Engineer: This site on the DUF7489 domain-containing protein from Actinomycetes is crowded with lysines along exposed strands, so a binder must accommodate positive tips, greasy stems and polar backbone.

The target is: MHEDEEWEGVVAGKSRNMPDGSNLYHYLKVTFTDGKTKKIRVDGSLWNAVSPGDEIVKRAGSDPAKK

The starting antibody Fv, numbered sequentially along each chain, is: VH: QVQLPESGPRLVKPSETLSLTCSVSGESINSGNYYWTWIRQHPGKGLEWIGNINSSGNTEYSPSLKTRLTISIDTSKNQFYLRLNSATAADTAVYYCAREKDVPYSPWMFQEAMDVWGQGTTVTVSS VL: DIVMTQSPLSLPVTPGEPASISCRSSQSLSSFYGYYDLDWYLQKPGQSPQLLIYLSSKRASGVPDRFSGSGSGTYFTLKISRVEAEDVGVYYCMQNDYIPQTFGQGTKVEIK

Computed backbone of the complex, before any changes:
């Protein structure tokens, strides 16, 4: 995870894939507070804990978390 | 190789619903981390993004069309659909489906780009 | 909606010479890691659009290295270092930073 990166936003969607055929990768589509959207790869524990409409936050030096 | 043929009626009467199907071939619609997208190209004008859907049913809609627009997906048929209610002459266009593929900023942050497009199908809204 | 304005709208070119197309956004596009959500598409005659450049400067798979993208903020450029006959068509920029994603009006490139 990029250590100096900070953002917060709302989950717009969820997805998963196995790009290497072995490891399951988890993604959240996030609408940031300025209205821009990005897809963020997250750990499975956060992915399982959130649904569209939930708020998430990324602090410097920490993984993204449910707000 | 992935192909995205569009199908549906080529002529739609005003006030009726414009309905199109995109049939995904060459891969499963729920494999990968894709959004499946509708775009249209108006006569003598440029391209307009309509909206998209992922295999879990999460959608994004153009705000100008949102009140008339439904995009849906049927993973068992490997298809996704466009419904645009209350059609007018302004909806006359070539309609494309496309695949939005993840493009990385980093291992953890991505945007999407439309890397595969269908051939397009012309829909005319006329009485 | 973000308005994307392309210049020129028509670009006659001589094969072997460079070409440049500009694209200006009505609002500043954000940057992450030096990349902007600004894509370029080419629609060759009789074909559907195809992706050329994504994230302002990355070439899509199979795109020759004579194509390059650059820019920041509100002003972006697609350059073709040496135009070939197969490069004719309409070029569109597109921002994917805000919903709805919006396209420029297109630049028609043709051999003179």
């Amino acid at each position: 995870m990029h250590e100096d990166e900070e953002w917060e936003g709302v989950v717009a969607g969820k997805s998963r894939n196995m790009p290497d055929g072995s490891n399951l990768y988890h993604y959240l589509k996030v609408t940031f507070t300025d209205g821009k959207t990005k897809k963020i790869r997250v750990d499975g524990s956060l992915w399982n804990a959130v649904s569209p409409g939930d708020e998430i936050v990324k602090r410097a030096g920490s993984d993204p978390a449910k707000k | 190789q992935v192909q995205l043929p569009e199908s549906g009626p080529r002529l739609v009467k005003p006030s009726e619903t414009l309905s199109l199907t995109c049939s995904v071939s060459g891969e499963s619609i729920n494999s990968g981390n894709y959004y499946w997208t509708w775009i249209r190209q108006h006569p003598g004008k440029g391209l307009e993004w309509i909206g998209n859907i992922n295999s879990s049913g999460n959608t994004e809609y153009s705000p100008s069309l949102k009140t008339r627009l439904t995009i849906s997906i049927d993973t068992s048929k490997n298809q996704f659909y466009l419904r645009l209610n209350s059609a007018t002459a302004a909806d006359t266009a070539v309609y494309y489906c496309a695949r939005e593929k993840d493009v990385p900023y980093s291992p953890w942050m991505f945007q999407e780009a439309m890397d595969v497009w269908g051939q397009g199908t012309t829909v005319t809204v006329s009485s | 909606d973000i308005v994307m304005t392309q210049s020129p709208l028509s670009l006659p070119v001589t094969p072997g010479e460079p070409a440049s197309i500009s694209c200006r956004s009505s609002q500043s596009l954000s940057s992450f890691y030096g990349y902007y959500d600004l894509d370029w598409y080419l629609q060759k005659p009789g074909q559907s659009p195809q992706l050329l450049i994504y994230l302002s400067s990355k070439r899509a798979s199979g795109v020759p290295d004579r194509f390059s993208g650059s820019g920041s903020g509100t002003y972006f450029t697609l350059k073709i270092s040496r135009v070939e006959a197969e490069d004719v068509g309409v070029y569109y920029c597109m921002q994917n930073d805000y919903i709805p994603q919006t396209f420029g009006q297109g630049t028609k490139v043709e051999i003179k």

Analyst: Every structure and effect here comes from comparing computed models, and none is measured.

Engineer: In which direction does the first trial, VH D102→A with VL D97→N, push binding?

Analyst: Downward, in the prediction. VH D102 loses its salt bridge to target K39, and VL D97 loses those to target K36 and K38. Alanine finds no stable contact, asparagine only grazes target K36 and T37, and the pose shifts. Neither mutation can be blamed alone. The starting design remains the current lead.

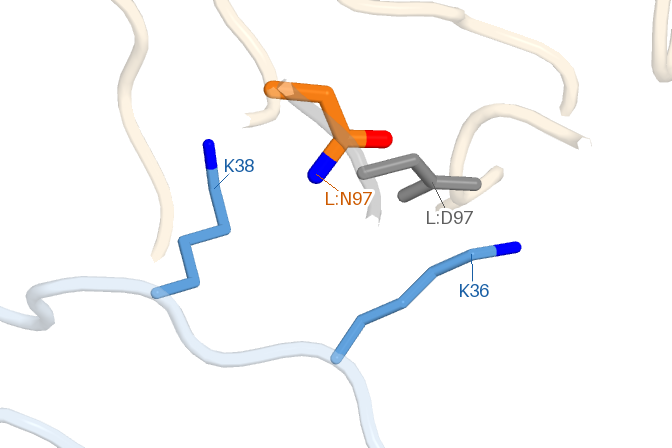
VL D97→N near target K36 and K38, with the old side chain gray, the new one orange and target residues blue. Throughout, dashed lines are the polar contacts of just the one model drawn; the text follows the consensus of the predictions, so the two can differ.

Engineer: How would VH Y105→F with VL S30→I change engagement with the target?

Analyst: It greatly weakens predicted engagement. Phenylalanine rests against target K38 as tyrosine does, while isoleucine trades serine's packing on target K36 for a backbone hydrogen bond. These modest differences don't explain so large a loss.

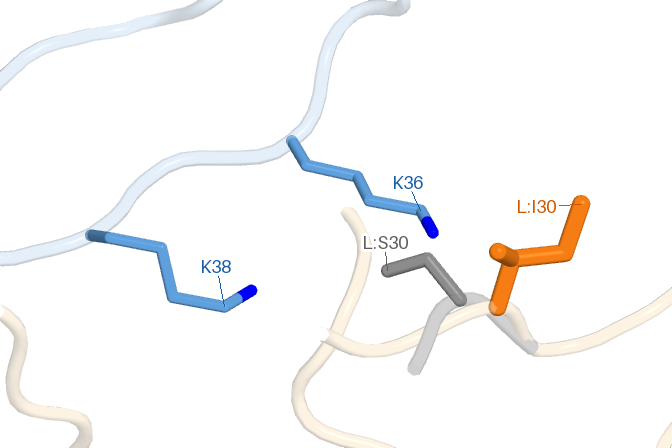
VL S30→I beside target K36 and K38.

Engineer: Before I put VH N54→R on the order sheet, does it hurt binding?

Analyst: Yes, predicted binding suffers badly. This CDR-H2 asparagine hydrogen-bonds to the backbone of target K14, whereas the arginine variant cannot be placed reliably. A long, positive side chain plausibly fits poorly in a short polar contact among lysines.

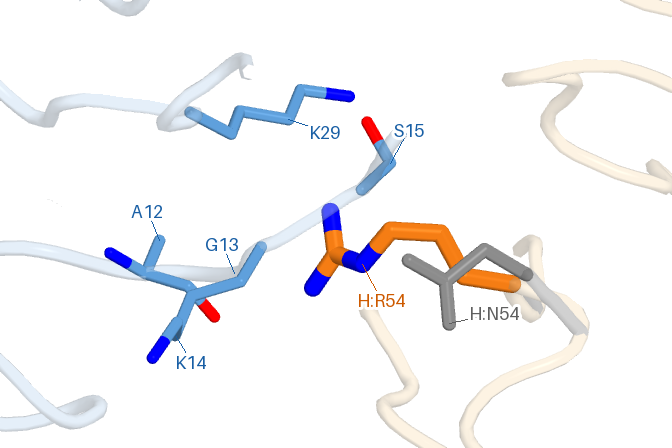
VH N54→R laid onto the earlier pose, with target A12, G13, K14, S15 and K29.

Engineer: Does VH E60→D compromise binding relative to the current lead?

Analyst: Yes, the modelled binding is weaker. Glutamate lies against target K29 and forms a salt bridge with it. Aspartate keeps the charge but holds no contact, probably because it is one carbon shorter. The binder also shifts, breaking the bridge from VH D102 to target K39.

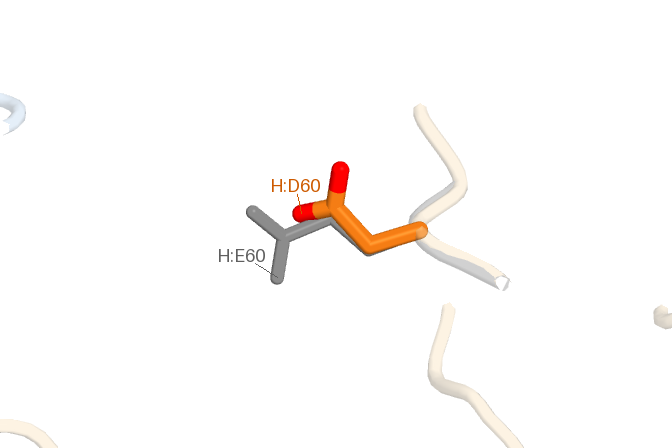
VH E60→D, with the old binder laid onto the new pose.

Engineer: Is the variant with VH N33→W and VL S30→A a weaker or stronger partner?

Analyst: Much weaker, the prediction suggests. VH N33 nestles against target N17 and Y27 and makes a backbone hydrogen bond to K39, while VL S30 touches target K36. The variant has no trustworthy pose. Tryptophan may be too bulky, but its effect cannot be separated from alanine's.

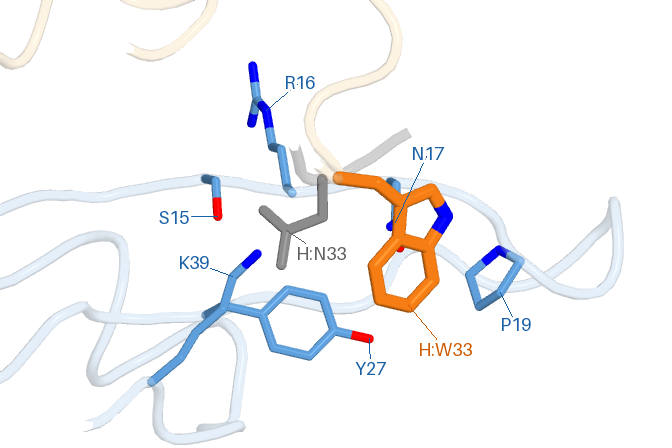
VH N33→W among target S15, R16, N17, P19, Y27 and K39.

Engineer: Which way does VL S30→D alone push binding?

Analyst: Nowhere; predicted binding stays about level. Serine's packing against target K36 gives way to a glancing contact, with no salt bridge. Merely putting an acid near a lysine seems insufficient, and serine stays.

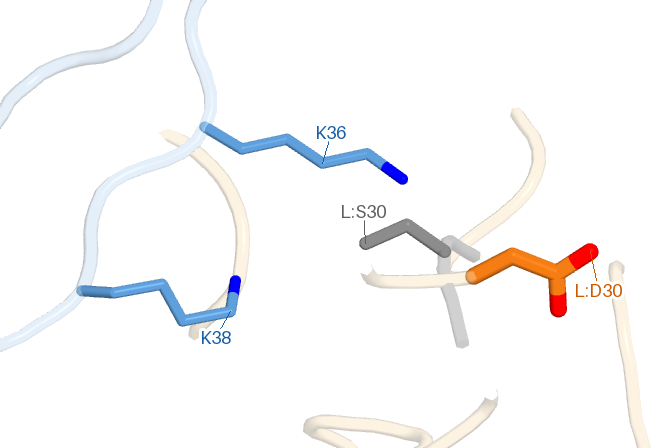
VL S30→D near target K36 and K38.

Engineer: How would VH D102→M change engagement?

Analyst: It leaves modelled engagement essentially unchanged. This CDR-H3 position gives up its salt bridge to target K39, but methionine still lies along that lysine and also reaches target Y27. Nonpolar packing may compensate for the lost charge pair. The mutation isn't kept.

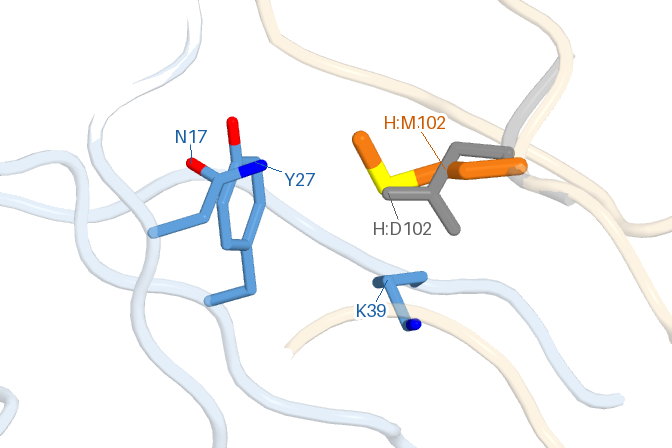
VH D102→M with target N17, Y27 and K39.

Engineer: Before I order VH P107→T, does it hurt binding?

Analyst: Yes, severely, by prediction. Proline only brushes target R41, and threonine has no lasting contact, yet the binder repositions. VH N33 loses its packing on target N17 and Y27, VH Y105 loses its own on K38, and VH W108 meets target K58 and D63. Proline's rigid ring probably holds CDR-H3 in shape.

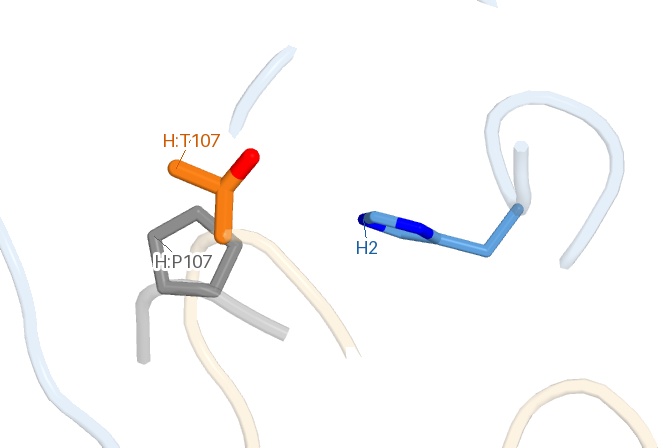
VH P107→T near target H2, with the old binder laid onto the new pose.

Engineer: Does VL F32→T compromise binding relative to the current lead?

Analyst: Yes, it is predicted to. The CDR-L1 ring sits against the target's own F32 and its K38. Threonine touches target E5 instead, and VH W108 stops packing against target R41. A small polar group apparently cannot replace that broad nonpolar face.

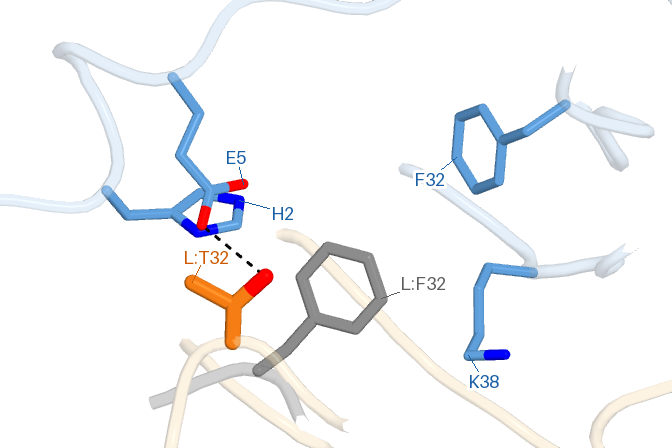
VL F32→T with target H2, E5, F32 and K38.

Engineer: Does VH F110→Y with VL S30→W make a weaker or stronger partner?

Analyst: A far weaker one, as modelled. Tyrosine preserves the backbone pairing with target K39 but loses phenylalanine's packing against Y27 and K39. Tryptophan still touches target K36. Elsewhere, VH M109 gains target W7, and VL F32 loses target K38. The added hydroxyl may suit a snug site poorly, though tryptophan's bulk could also be responsible.

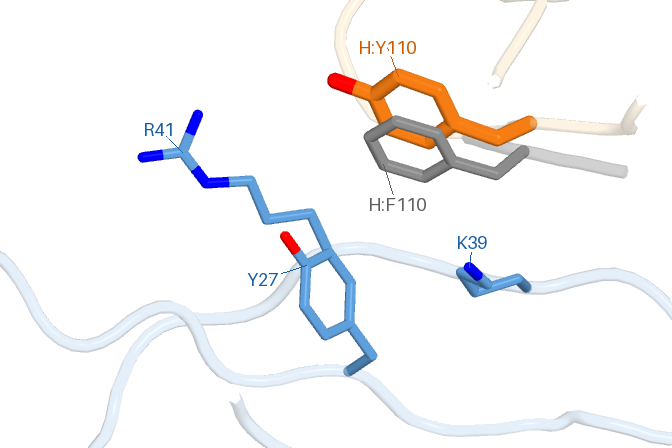
VH F110→Y beside target Y27, K39 and R41.

Engineer: In which direction does VH G32→S push binding?

Analyst: Neither way, in the prediction. Glycine only skims target N17, and serine makes no persistent contact, so this CDR-H1 position seems peripheral. The starting design is still the current lead.

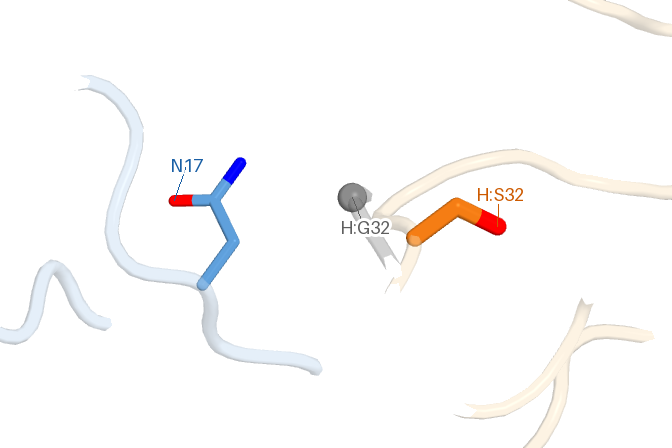
VH G32→S near target N17.

Engineer: How would VL D97→L change engagement?

Analyst: It strengthens predicted engagement, and this variant becomes the current lead. The CDR-L3 salt bridges to target K36 and K38 disappear, but leucine keeps the packing on K36 and adds backbone hydrogen bonding with target T37. VH Y105 and VL S31 now hydrogen-bond to target K38, and VH Y35 leans on K39, although VL S30 loses its packing on K36. Leucine may suit the lysine's hydrocarbon stem and settle the backbone against the strand, which the earlier asparagine variant doesn't achieve.

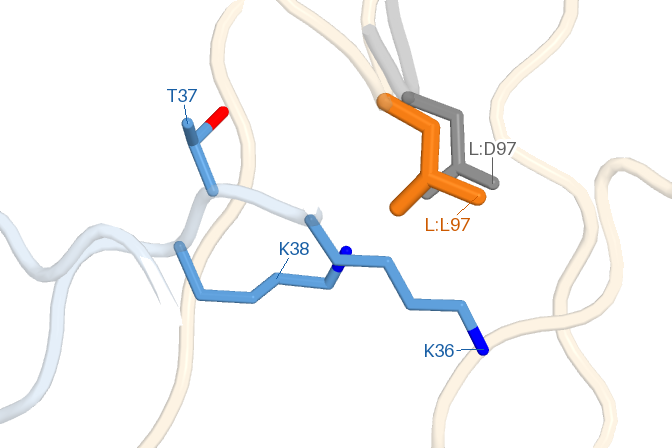
VL D97→L alongside target K36, T37 and K38.

Engineer: Before VH W108→S goes on the order sheet, does it hurt binding?

Analyst: No, it's predicted to be essentially neutral. Serine loses the ring's contacts with target M1 and R41 but retains the backbone-to-backbone hydrogen bond with R41. The main chain probably matters more here than the side chain. The current lead keeps tryptophan.

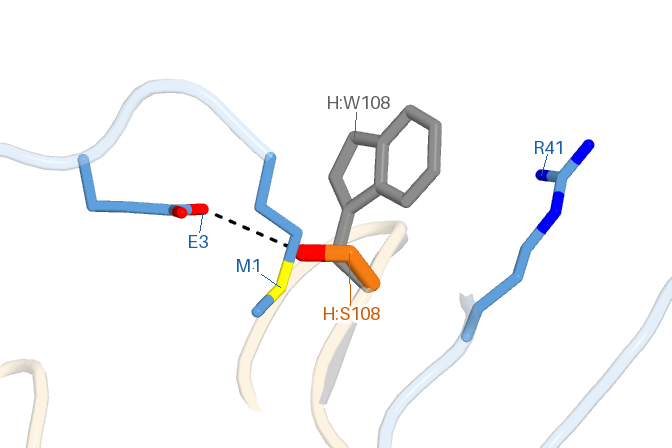
VH W108→S with target M1, E3 and R41.

Engineer: Does VL F32→R compromise binding relative to the current lead?

Analyst: Yes, computed binding falls sharply. In the current lead, phenylalanine fits among target E5, W7, F32 and K38, whereas arginine scarcely reaches W7 and F32. The VL S31 bond to target K38 and the VH Y35 contact with K39 also go. As with threonine, a polar replacement seems ill suited to this aromatic patch, and positive charge near K38 may add to the cost.

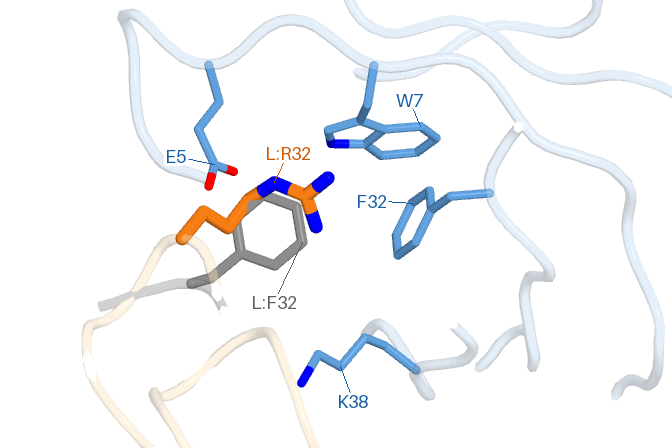
VL F32→R among target E5, W7, F32 and K38.

Engineer: Is the VL Y35→D variant a weaker or stronger partner?

Analyst: Apparently neither, going by the prediction. Neither residue holds a contact with the target. VH Q111 and VL I99 lose their contacts with target T37 at little evident cost, and the mutation isn't carried forward.

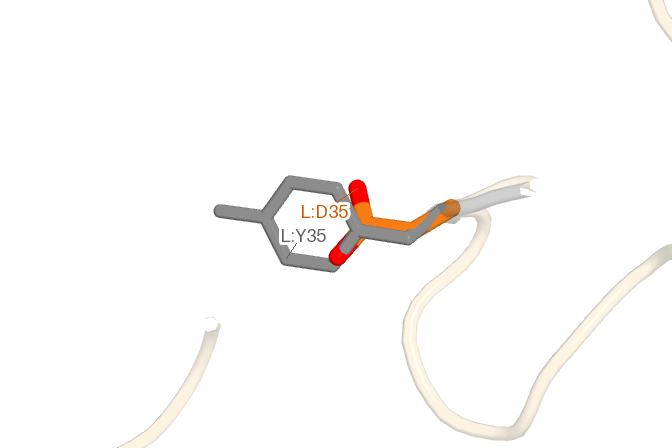
VL Y35→D in close-up.

Engineer: In which direction does VH Y35→D with VH Y105→L push binding?

Analyst: Strongly upward, as predicted, and both mutations join the current lead. At VH 35, packing against target K39 gives way to a salt bridge with target K29. At VH 105, leucine drops the hydrogen bond to target K38 but still lies against that lysine. VL I99 loses its contact with target T37. Another acid around K29, joining VH E60 and E112, is a plausible source of the gain, but neither mutation is tried alone.

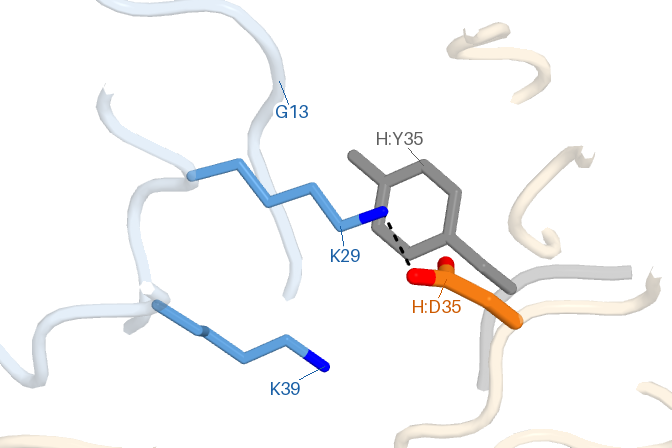
VH Y35→D with target G13, K29 and K39.

Engineer: Which design comes out best overall?

Analyst: The one carrying VL D97→L, VH Y35→D and VH Y105→L. It is predicted to bind far better than the start, with a confidently modelled interface.

Its sequence is: VH: QVQLPESGPRLVKPSETLSLTCSVSGESINSGNYDWTWIRQHPGKGLEWIGNINSSGNTEYSPSLKTRLTISIDTSKNQFYLRLNSATAADTAVYYCAREKDVPLSPWMFQEAMDVWGQGTTVTVSS VL: DIVMTQSPLSLPVTPGEPASISCRSSQSLSSFYGYYDLDWYLQKPGQSPQLLIYLSSKRASGVPDRFSGSGSGTYFTLKISRVEAEDVGVYYCMQNLYIPQTFGQGTKVEIK

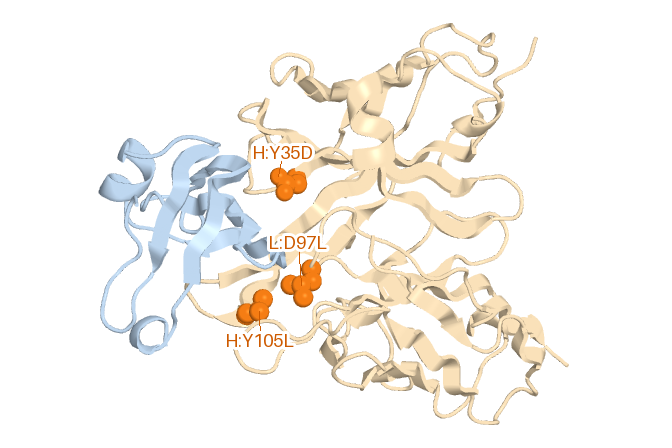
The final complex, with the target pale blue, the binder pale orange and side chains that differ from the start as orange spheres.

Engineer: What does this target want from a binder?

Analyst: The predictions favor acids that actually reach lysine tips: VH D35, E60 and E112 around target K29, with glutamate's length at VH 60. VH E112 also pairs with target K39, and VL D37 with K38, though neither is varied. VH 102 accepts either aspartate or methionine.

They also favor nonpolar packing, with VL L97 on target K36 and VL F32 on target W7 and F32. VH L105 on target K38 and VH F110 on Y27 and K39 fit that pattern, though the evidence comes from paired mutations. Backbone hydrogen bonds from VL 97, VH 110 and VH 108 line the target strand at T37, K39 and R41.

The predictions argue against arginine at VH 54, threonine or arginine at VL 32, threonine in place of VH P107 and, less certainly, bulk at VH 33. They favor keeping the short polar contacts and loop shape while matching each side chain to the part of the lysine it meets.